User: The target is a DUF5666 domain-containing protein from Streptomyces, possibly just one domain of it. Where does the starting nanobody sit on it?

Target: MSEYGNGFACTAGAEDFTATAHRHGKGGRRVTVKGTCACRTPGYRLQLDLASPPIVPVPEELHLELAEVAPTGTVAQVITPTDVEGEFEIGDEVERVVIRNRNITVLVKEG

Starting nanobody: QVQLQESGGGLVQAGGSLRLSCAASGNSSILDVMGWYRQAPGKEREFVAAIDSGGSTYYADSVKGRFTISRDNAKNTVYLQMNSLKPEDTAVYYCASIRNGYWGQGTQVTVSS

Structure prediction before any mutation:
């Protein structure tokens, strides 16, 4: 119902994120995961971290968590688009990103 | 560059034991959580066991009490001790850098009746 329930201050859906992989040098891959979320106030910072617990059920998935860092002090009550980006070294078999704490899956596209 | 090389696979009778080794190279952040997956003929790859750099271990229910994962950080090597082997343990076993999705070429384990 409310996107701001469930303990989150920022809304996030699969449509808000992209995952783009690039191959550099000796066949290594890096994925850049980008998103823009609607936070209930200005001043939030968003962060993509490798998920905990660290067990991934299948080798084709990269599991992340979306963390919110709340503003300090008094802030306006204005819905504020807030960007997030993370970059991760990945193996060749990784084909999708799972943002575990938001139940989001994003296909990895080759850039 | 991450490289993972498995060894120690082979043919063993049911009830027997094998020890798999995985020699790893790469930067320490990618080698933080290491482990093993397996794939039996006609089945999907499945998680077997994992160990983090601090020594915490994780096991699939089907192998608990029979398999023990360990690591030697000085040698960058991960081990899977497999005891009380059963025919259903027959599979190709892959060493993996679990969080980053790197894995090796695999080593065949065949458990005969």
């Amino acid at each position: 119902m409310s996107e701001y329930g469930n303990g989150f201050a920022c809304t996030a859906g699969a449509e808000d994120f992209t995952a783009t992989a690039h191959r550099h040098g000796k066949g290594g891959r890096r994925v850049t995961v980008k998103g823009t979320c609607a936070c209930r106030t200005p001043g939030y910072r968003l962060q993509l971290d490798l998920a905990s617990p660290p067990i991934v059920p299948v080798p084709e998935e990269l599991h992340l968590e979306l963390a919110e860092v709340a503003p300090t002090g008094t802030v306006a009550q204005v819905i504020t688009p807030t960007d997030v980006e993370g970059e991760f070294e990945i193996g060749d078999e990784v084909e999708r990103v799972v943002i575990r704490n938001r139940n989001i899956t994003v296909l990895v596209k080759e850039g | 560059q991450v490289q993972l090389q498995e060894s120690g696979g082979g043919l063993v009778q049911a009830g027997g034991s094998l020890r798999l080794s995985c020699a790893a190279s790469g930067n320490s952040s990618i080698l933080d959580v290491m482990g093993w997956y397996r794939q039996a003929p006609g089945k999907e790859r499945e998680f077997v066991a994992a160990i983090d750099s601090g020594g915490s271990t994780y096991y699939a229910d089907s192998v608990k009490g029979r398999f023990t994962i360990s690591r030697d950080n000085a040698k960058n090597t991960v081990y899977l001790q497999m005891n009380s082997l059963k025919p259903e343990d027959t599979a190709v076993y892959y060493c993996a850098s679990i969080r980053n999705g790197y894995w090796g070429q695999g080593t065949q384990v065949t458990v005969s009746s």

Reply: The site includes a largely hydrophobic stretch from target L50 to P59, mostly loop and rich in proline, and a partly acidic segment from target E89 to V94. The nanobody meets it with all three CDRs and several framework residues. All structures and outcomes here are computed predictions, with nothing measured experimentally. Numbering is sequential along each chain rather than by an antibody scheme.

User: Taking the best design so far as the parent each time, what does Y102→W in CDR3 do?

Reply: The predicted effect is negative. Tyrosine lies against target I90 and G91 and hydrogen-bonds to the I90 backbone. Tryptophan keeps only the G91 contact, suggesting that its larger ring fits this spot less well.

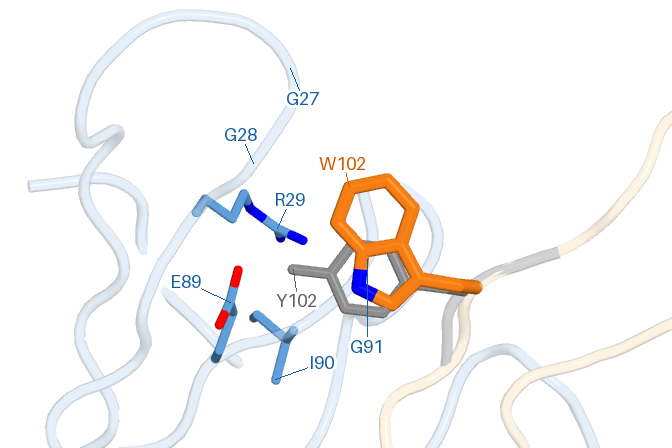
Y102→W is shown with the old side chain gray, the new one orange and target residues, including E89, I90 and G91, blue. These views use one predicted model apiece and draw its polar contacts as dashes; the text follows the consensus of the predictions, so the two can differ.

User: What about I30→N in CDR1?

Reply: It comes out behind in the prediction. Isoleucine rests against target E89, whereas asparagine hydrogen-bonds to it. Elsewhere, binder Y102 loses its bond to the target I90 backbone, which may contribute to the setback.

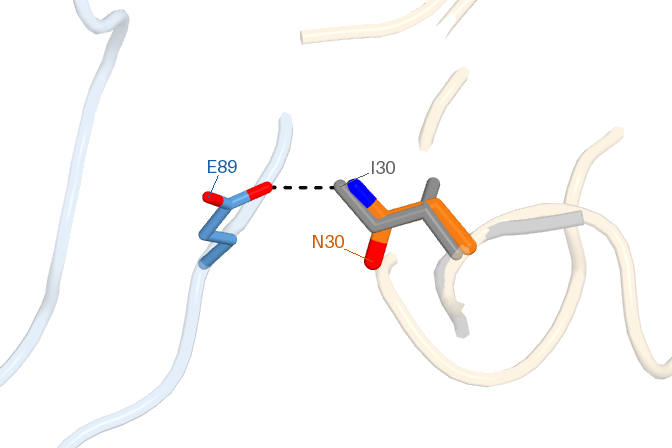
I30→N is shown beside target E89.

User: And I30→V together with Y102→Q?

Reply: This variant is a poorer predicted binder. The parent's residues cover target E89, I90 and G91, but the variant cannot be placed reliably, so its contacts are unknown. Losing the aromatic ring may matter, though the two substitutions cannot be separated.

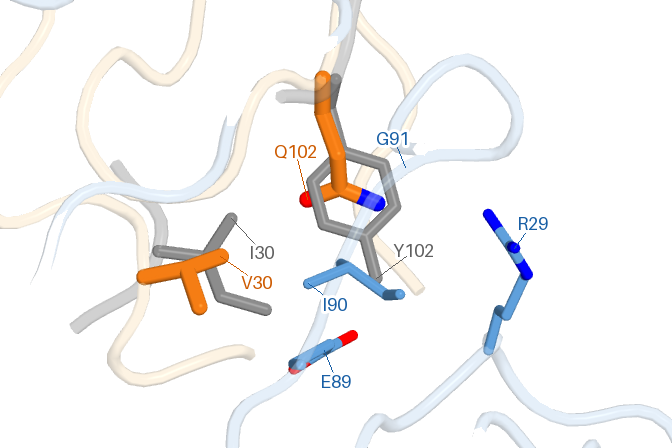
I30→V and Y102→Q appear with target R29, E89, I90 and G91.

User: How does A50→V in CDR2 fare with Y102→E?

Reply: It falls far behind in the prediction. Binder A50 only grazes target I55 in the parent, and the variant has no dependable binding geometry. Valine might crowd that spot, or glutamate, replacing a ring, might be repelled by target E89.

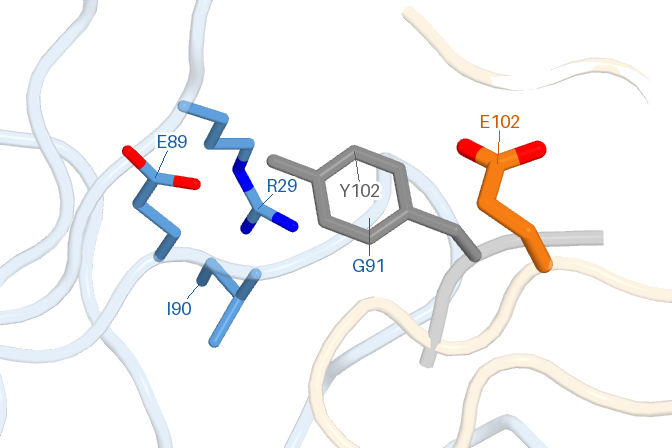
Y102→E is shown with target R29, E89, I90 and G91.

User: What happens with I98→V and Y102→F, both in CDR3?

Reply: The pair comes out ahead in the prediction and becomes the parent. Isoleucine leans on target V56, while the shorter valine only brushes P54, I55 and V56. Phenylalanine gives up tyrosine's hydrogen bond but lies across target E89 as well as I90 and G91. That bond therefore seems dispensable, although neither substitution can take the credit alone.

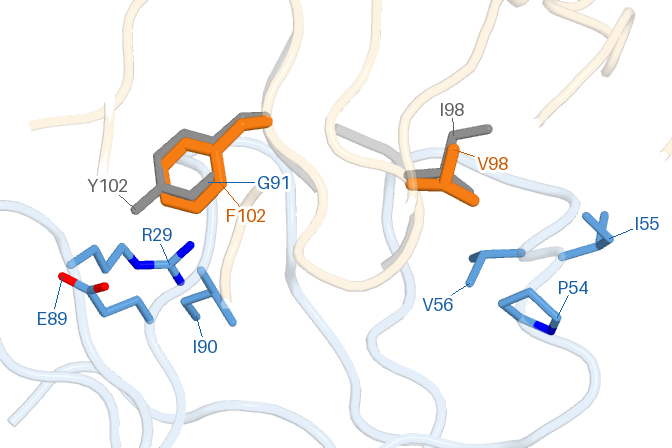
I98→V and Y102→F appear with target P54 to V56 and E89 to G91.

User: What about V98→L with its CDR3 neighbour R99→Y?

Reply: The predicted effect is strongly negative. In the parent, binder R99 lies against target L50 and P54 and hydrogen-bonds to the backbones of L50 and A51. No reliable arrangement emerges for the variant. Tyrosine may fail to replace arginine's flexible reach, or leucine may fit poorly beside the target loop.

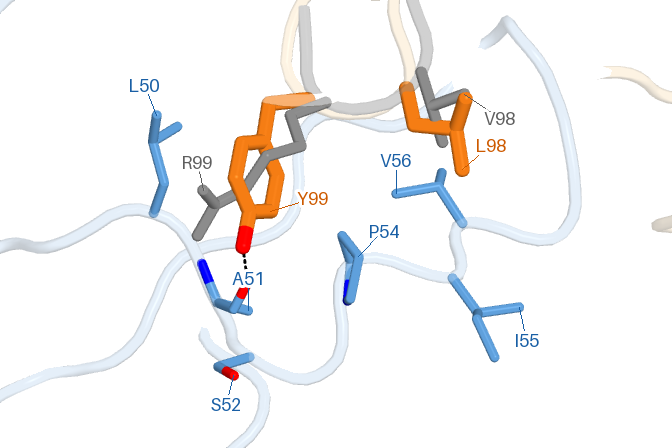
V98→L and R99→Y are shown with target L50, A51 and P54 to V56.

User: And M34→L in CDR1 with Y58→W in CDR2?

Reply: This is a better predicted binder, and both substitutions carry forward. Neither residue at binder position 34 makes lasting contact with the target. Tryptophan, like tyrosine, rests on target P54 and I55, and its broader ring may cover these nonpolar side chains better. Leucine could also help indirectly, so the gain belongs to the pair.

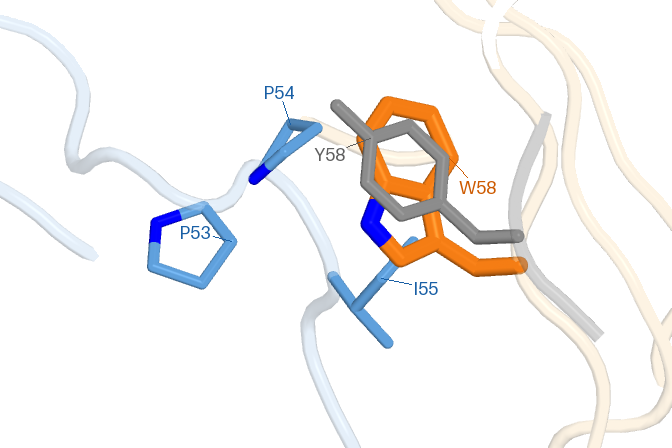
Y58→W is shown beside target P53, P54 and I55.

User: What do V98→F and N100→L in CDR3 do?

Reply: They give a much poorer predicted binder. In the parent, binder N100 hydrogen-bonds to the target E89 backbone, and its own backbone bonds to that of target G91. The variant's placement is uncertain. Leucine's side chain cannot hydrogen-bond, and phenylalanine adds bulk where valine just skims the target loop, so either could be responsible.

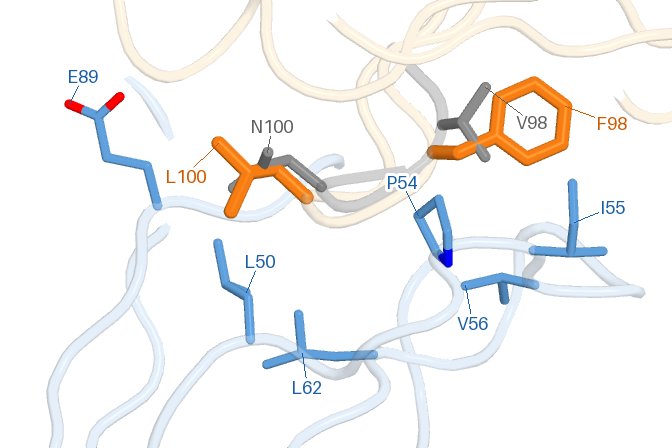
V98→F and N100→L appear with target L50, P54 to V56, L62 and E89.

User: How about I30→S?

Reply: The predicted effect is neutral, so the parent keeps I30. Serine trades packing against target E89 for a hydrogen bond, and binder V98 settles against target I55. Asparagine also bonds to E89 yet fares worse, so that bond alone does not explain the outcomes here.

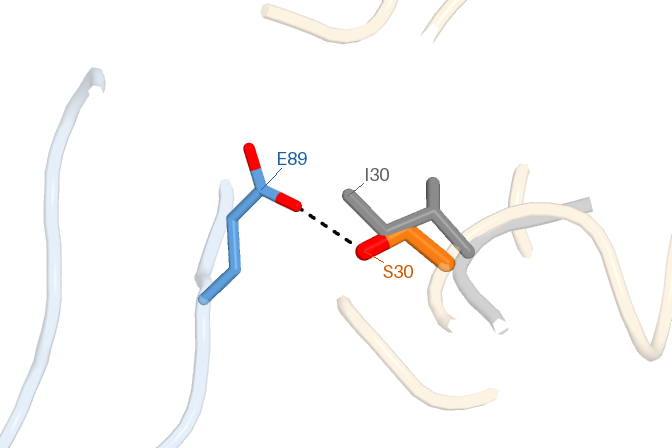
I30→S is shown next to target E89.

User: And V98→S?

Reply: The predicted effect is positive, making this the new parent. Where valine only brushes the loop, serine sits against target V56 and hydrogen-bonds to its backbone. Even a hydrophobic loop has polar backbone groups, and a small hydroxyl side chain seems well suited to reach one.

The framework contacts shift too: binder Y37 gains packing against target V56 and P57, and binder W103 against P57. The variant gains overall despite losing binder R45's salt bridge and W103's contact with target E93, along with binder R99's bond to target A51.

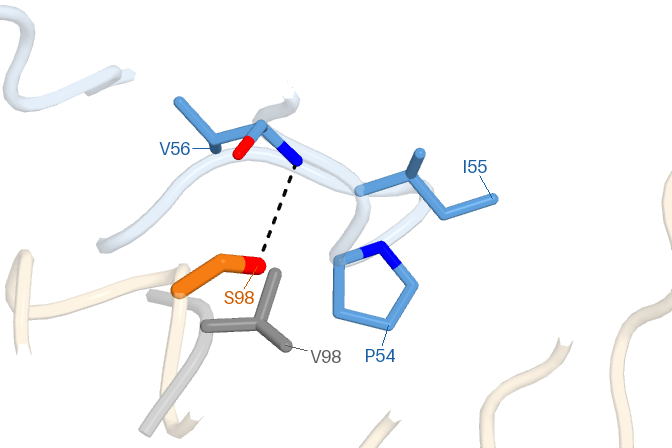
V98→S is shown with target P54, I55 and V56.

User: What does F102→I do?

Reply: It comes out far behind in the prediction. Phenylalanine spans target E89, I90 and G91, while isoleucine reaches only I90. Hydrophobicity alone appears insufficient, and a flat ring probably covers this segment better than a branched chain does.

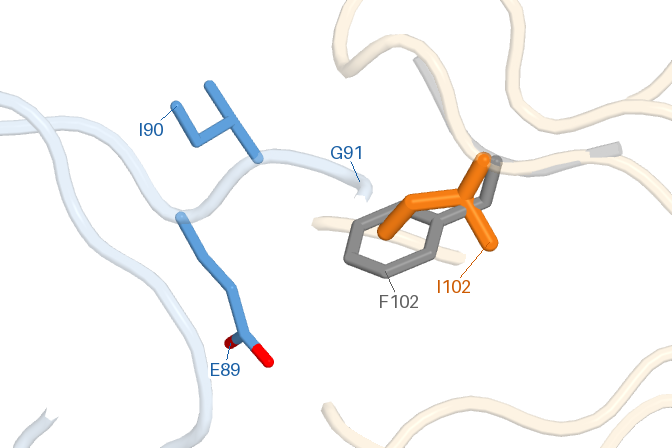
F102→I appears beside target E89, I90 and G91.

User: What about R99→V?

Reply: The variant is a poorer predicted binder. Valine retains arginine's contacts with target L50 and P54. However, binder Y37 loses its hydrogen bond and packing with target V56 and meets I55 instead. The cost may therefore be indirect, through a change in how the loop sits on the framework.

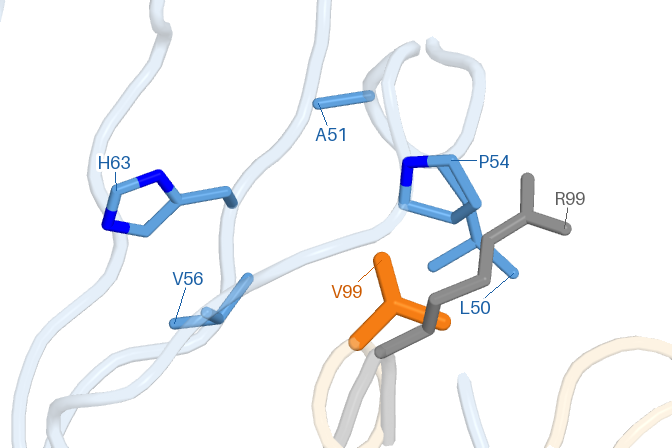
R99→V is shown with target L50, A51, P54 and V56.

User: How does G101→Q in CDR3 fare?

Reply: Its predicted effect is strongly negative. Glycine lightly touches target G91 and V94, whereas glutamine reaches V56, P59 and V94 and bonds to the E61 backbone. Binder R45 regains its salt bridge to target E93 but leaves P59, and binder S98 loses both its bond and its packing with target V56. The added side chain seems to displace interactions worth more than those it brings.

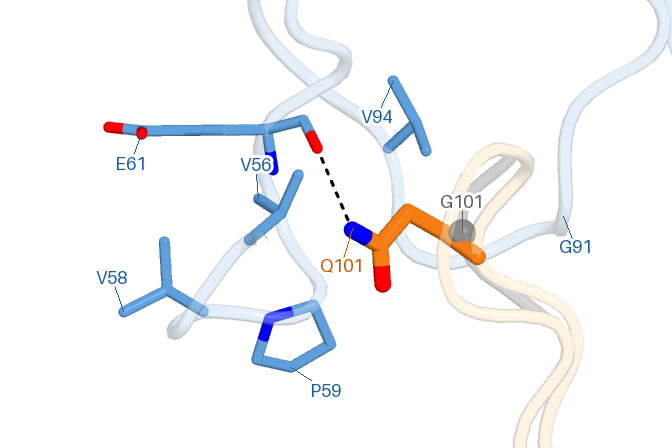
G101→Q appears with target V56, P59, E61, G91 and V94.

User: And W58→P with G101→D?

Reply: This pair lands far behind in the prediction, with no trustworthy placement on the target. Proline removes the aromatic surface covering target P54 and I55, while aspartate puts a negative charge near target E93, where the parent has no side chain. Either could plausibly hurt.

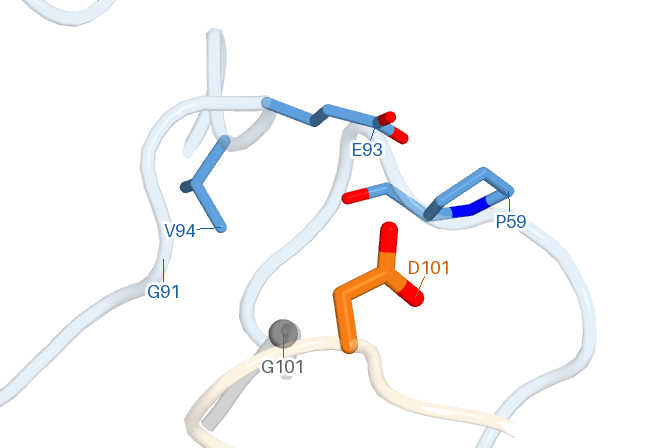
G101→D is shown with target P59, G91, E93 and V94.

User: What happens with S98→G and F102→H?

Reply: The result is a much poorer predicted binder, and its contacts are too uncertain to read. Glycine lacks serine's hydroxyl for bonding to target V56, and histidine offers a smaller, more polar ring to target E89 through G91. The share of each in the loss is unknown.

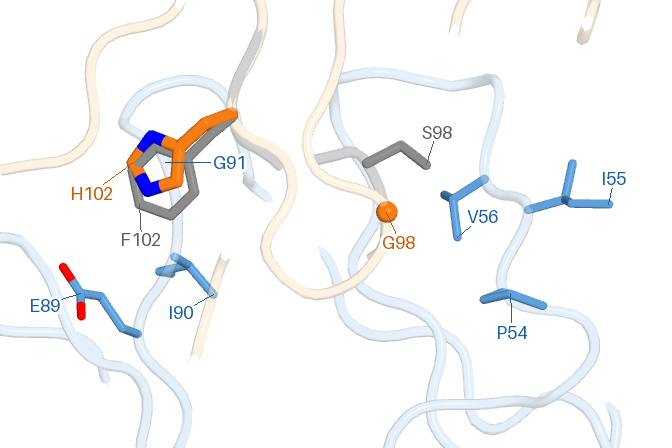
S98→G and F102→H are laid onto the parent's pose, beside target P54 to V56 and E89 to G91.

User: What about W58→F with S98→M?

Reply: The predicted effect is large and negative. Phenylalanine still rests on target P54 and I55, but methionine only grazes P54 and V56, without serine's hydrogen bond. Packing is also lost between binder I30, Y37 and R45 and target E89, V56 and P59, respectively. Binder R99 regains its bond to target A51, and binder W103 its contact with target E93. Methionine may unseat the loop, though the smaller ring at binder position 58 could contribute.

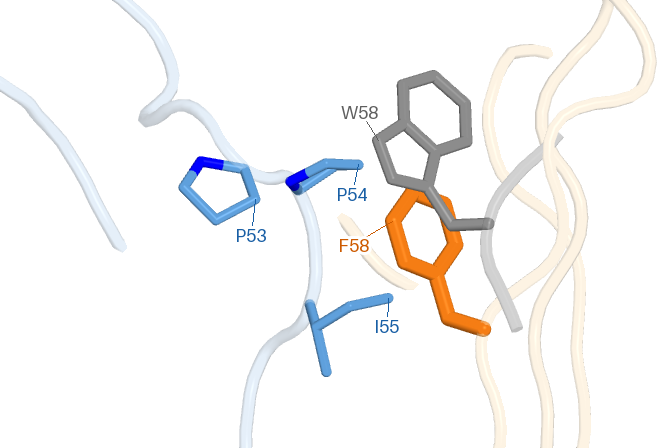
W58→F is shown beside target P53, P54 and I55.

User: Which design is best overall?

Reply: It is the one carrying M34→L, Y58→W, I98→S and Y102→F relative to the start. It comes out far ahead of the starting nanobody in the prediction, and its interface is modelled with confidence.

Final nanobody: QVQLQESGGGLVQAGGSLRLSCAASGNSSILDVLGWYRQAPGKEREFVAAIDSGGSTWYADSVKGRFTISRDNAKNTVYLQMNSLKPEDTAVYYCASSRNGFWGQGTQVTVSS

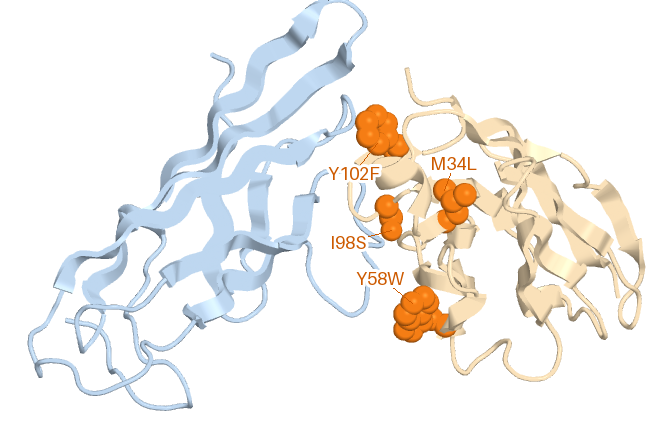
The whole final complex is shown with the target pale blue, the binder pale orange and the side chains that differ from the start as orange spheres.

User: So what does this target want from a binder?

Reply: The predictions favor aromatic packing combined with hydrogen bonds to the target's backbone. Along the proline-rich loop, binder V33, F47 and W58 cover target P54 and I55, while binder Y37 and a small, polar S98 bond to the target V56 backbone. Binder R45 and W103 meet target P59, and binder R99, preferred over valine, lies along target L50 and P54.

On the other segment, the favored design lays binder F102 across target E89 to G91, with binder N100 bonding to the backbone there and N27 to target E89. Binder position 30 accepts isoleucine or serine. The gains with L34, W58 and F102 come from paired substitutions, so their individual worth is less certain than that of S98.

In the binder, the predictions disfavor tryptophan or isoleucine at 102, asparagine at 30 and glutamine at 101, which seems best left as glycine. Bulky residues at 98, acidic ones at 101 or 102, and replacing N100 also look unfavorable, though only in combination with other changes. Extra contacts appear to offer little when they disturb the modelled hold on target V56.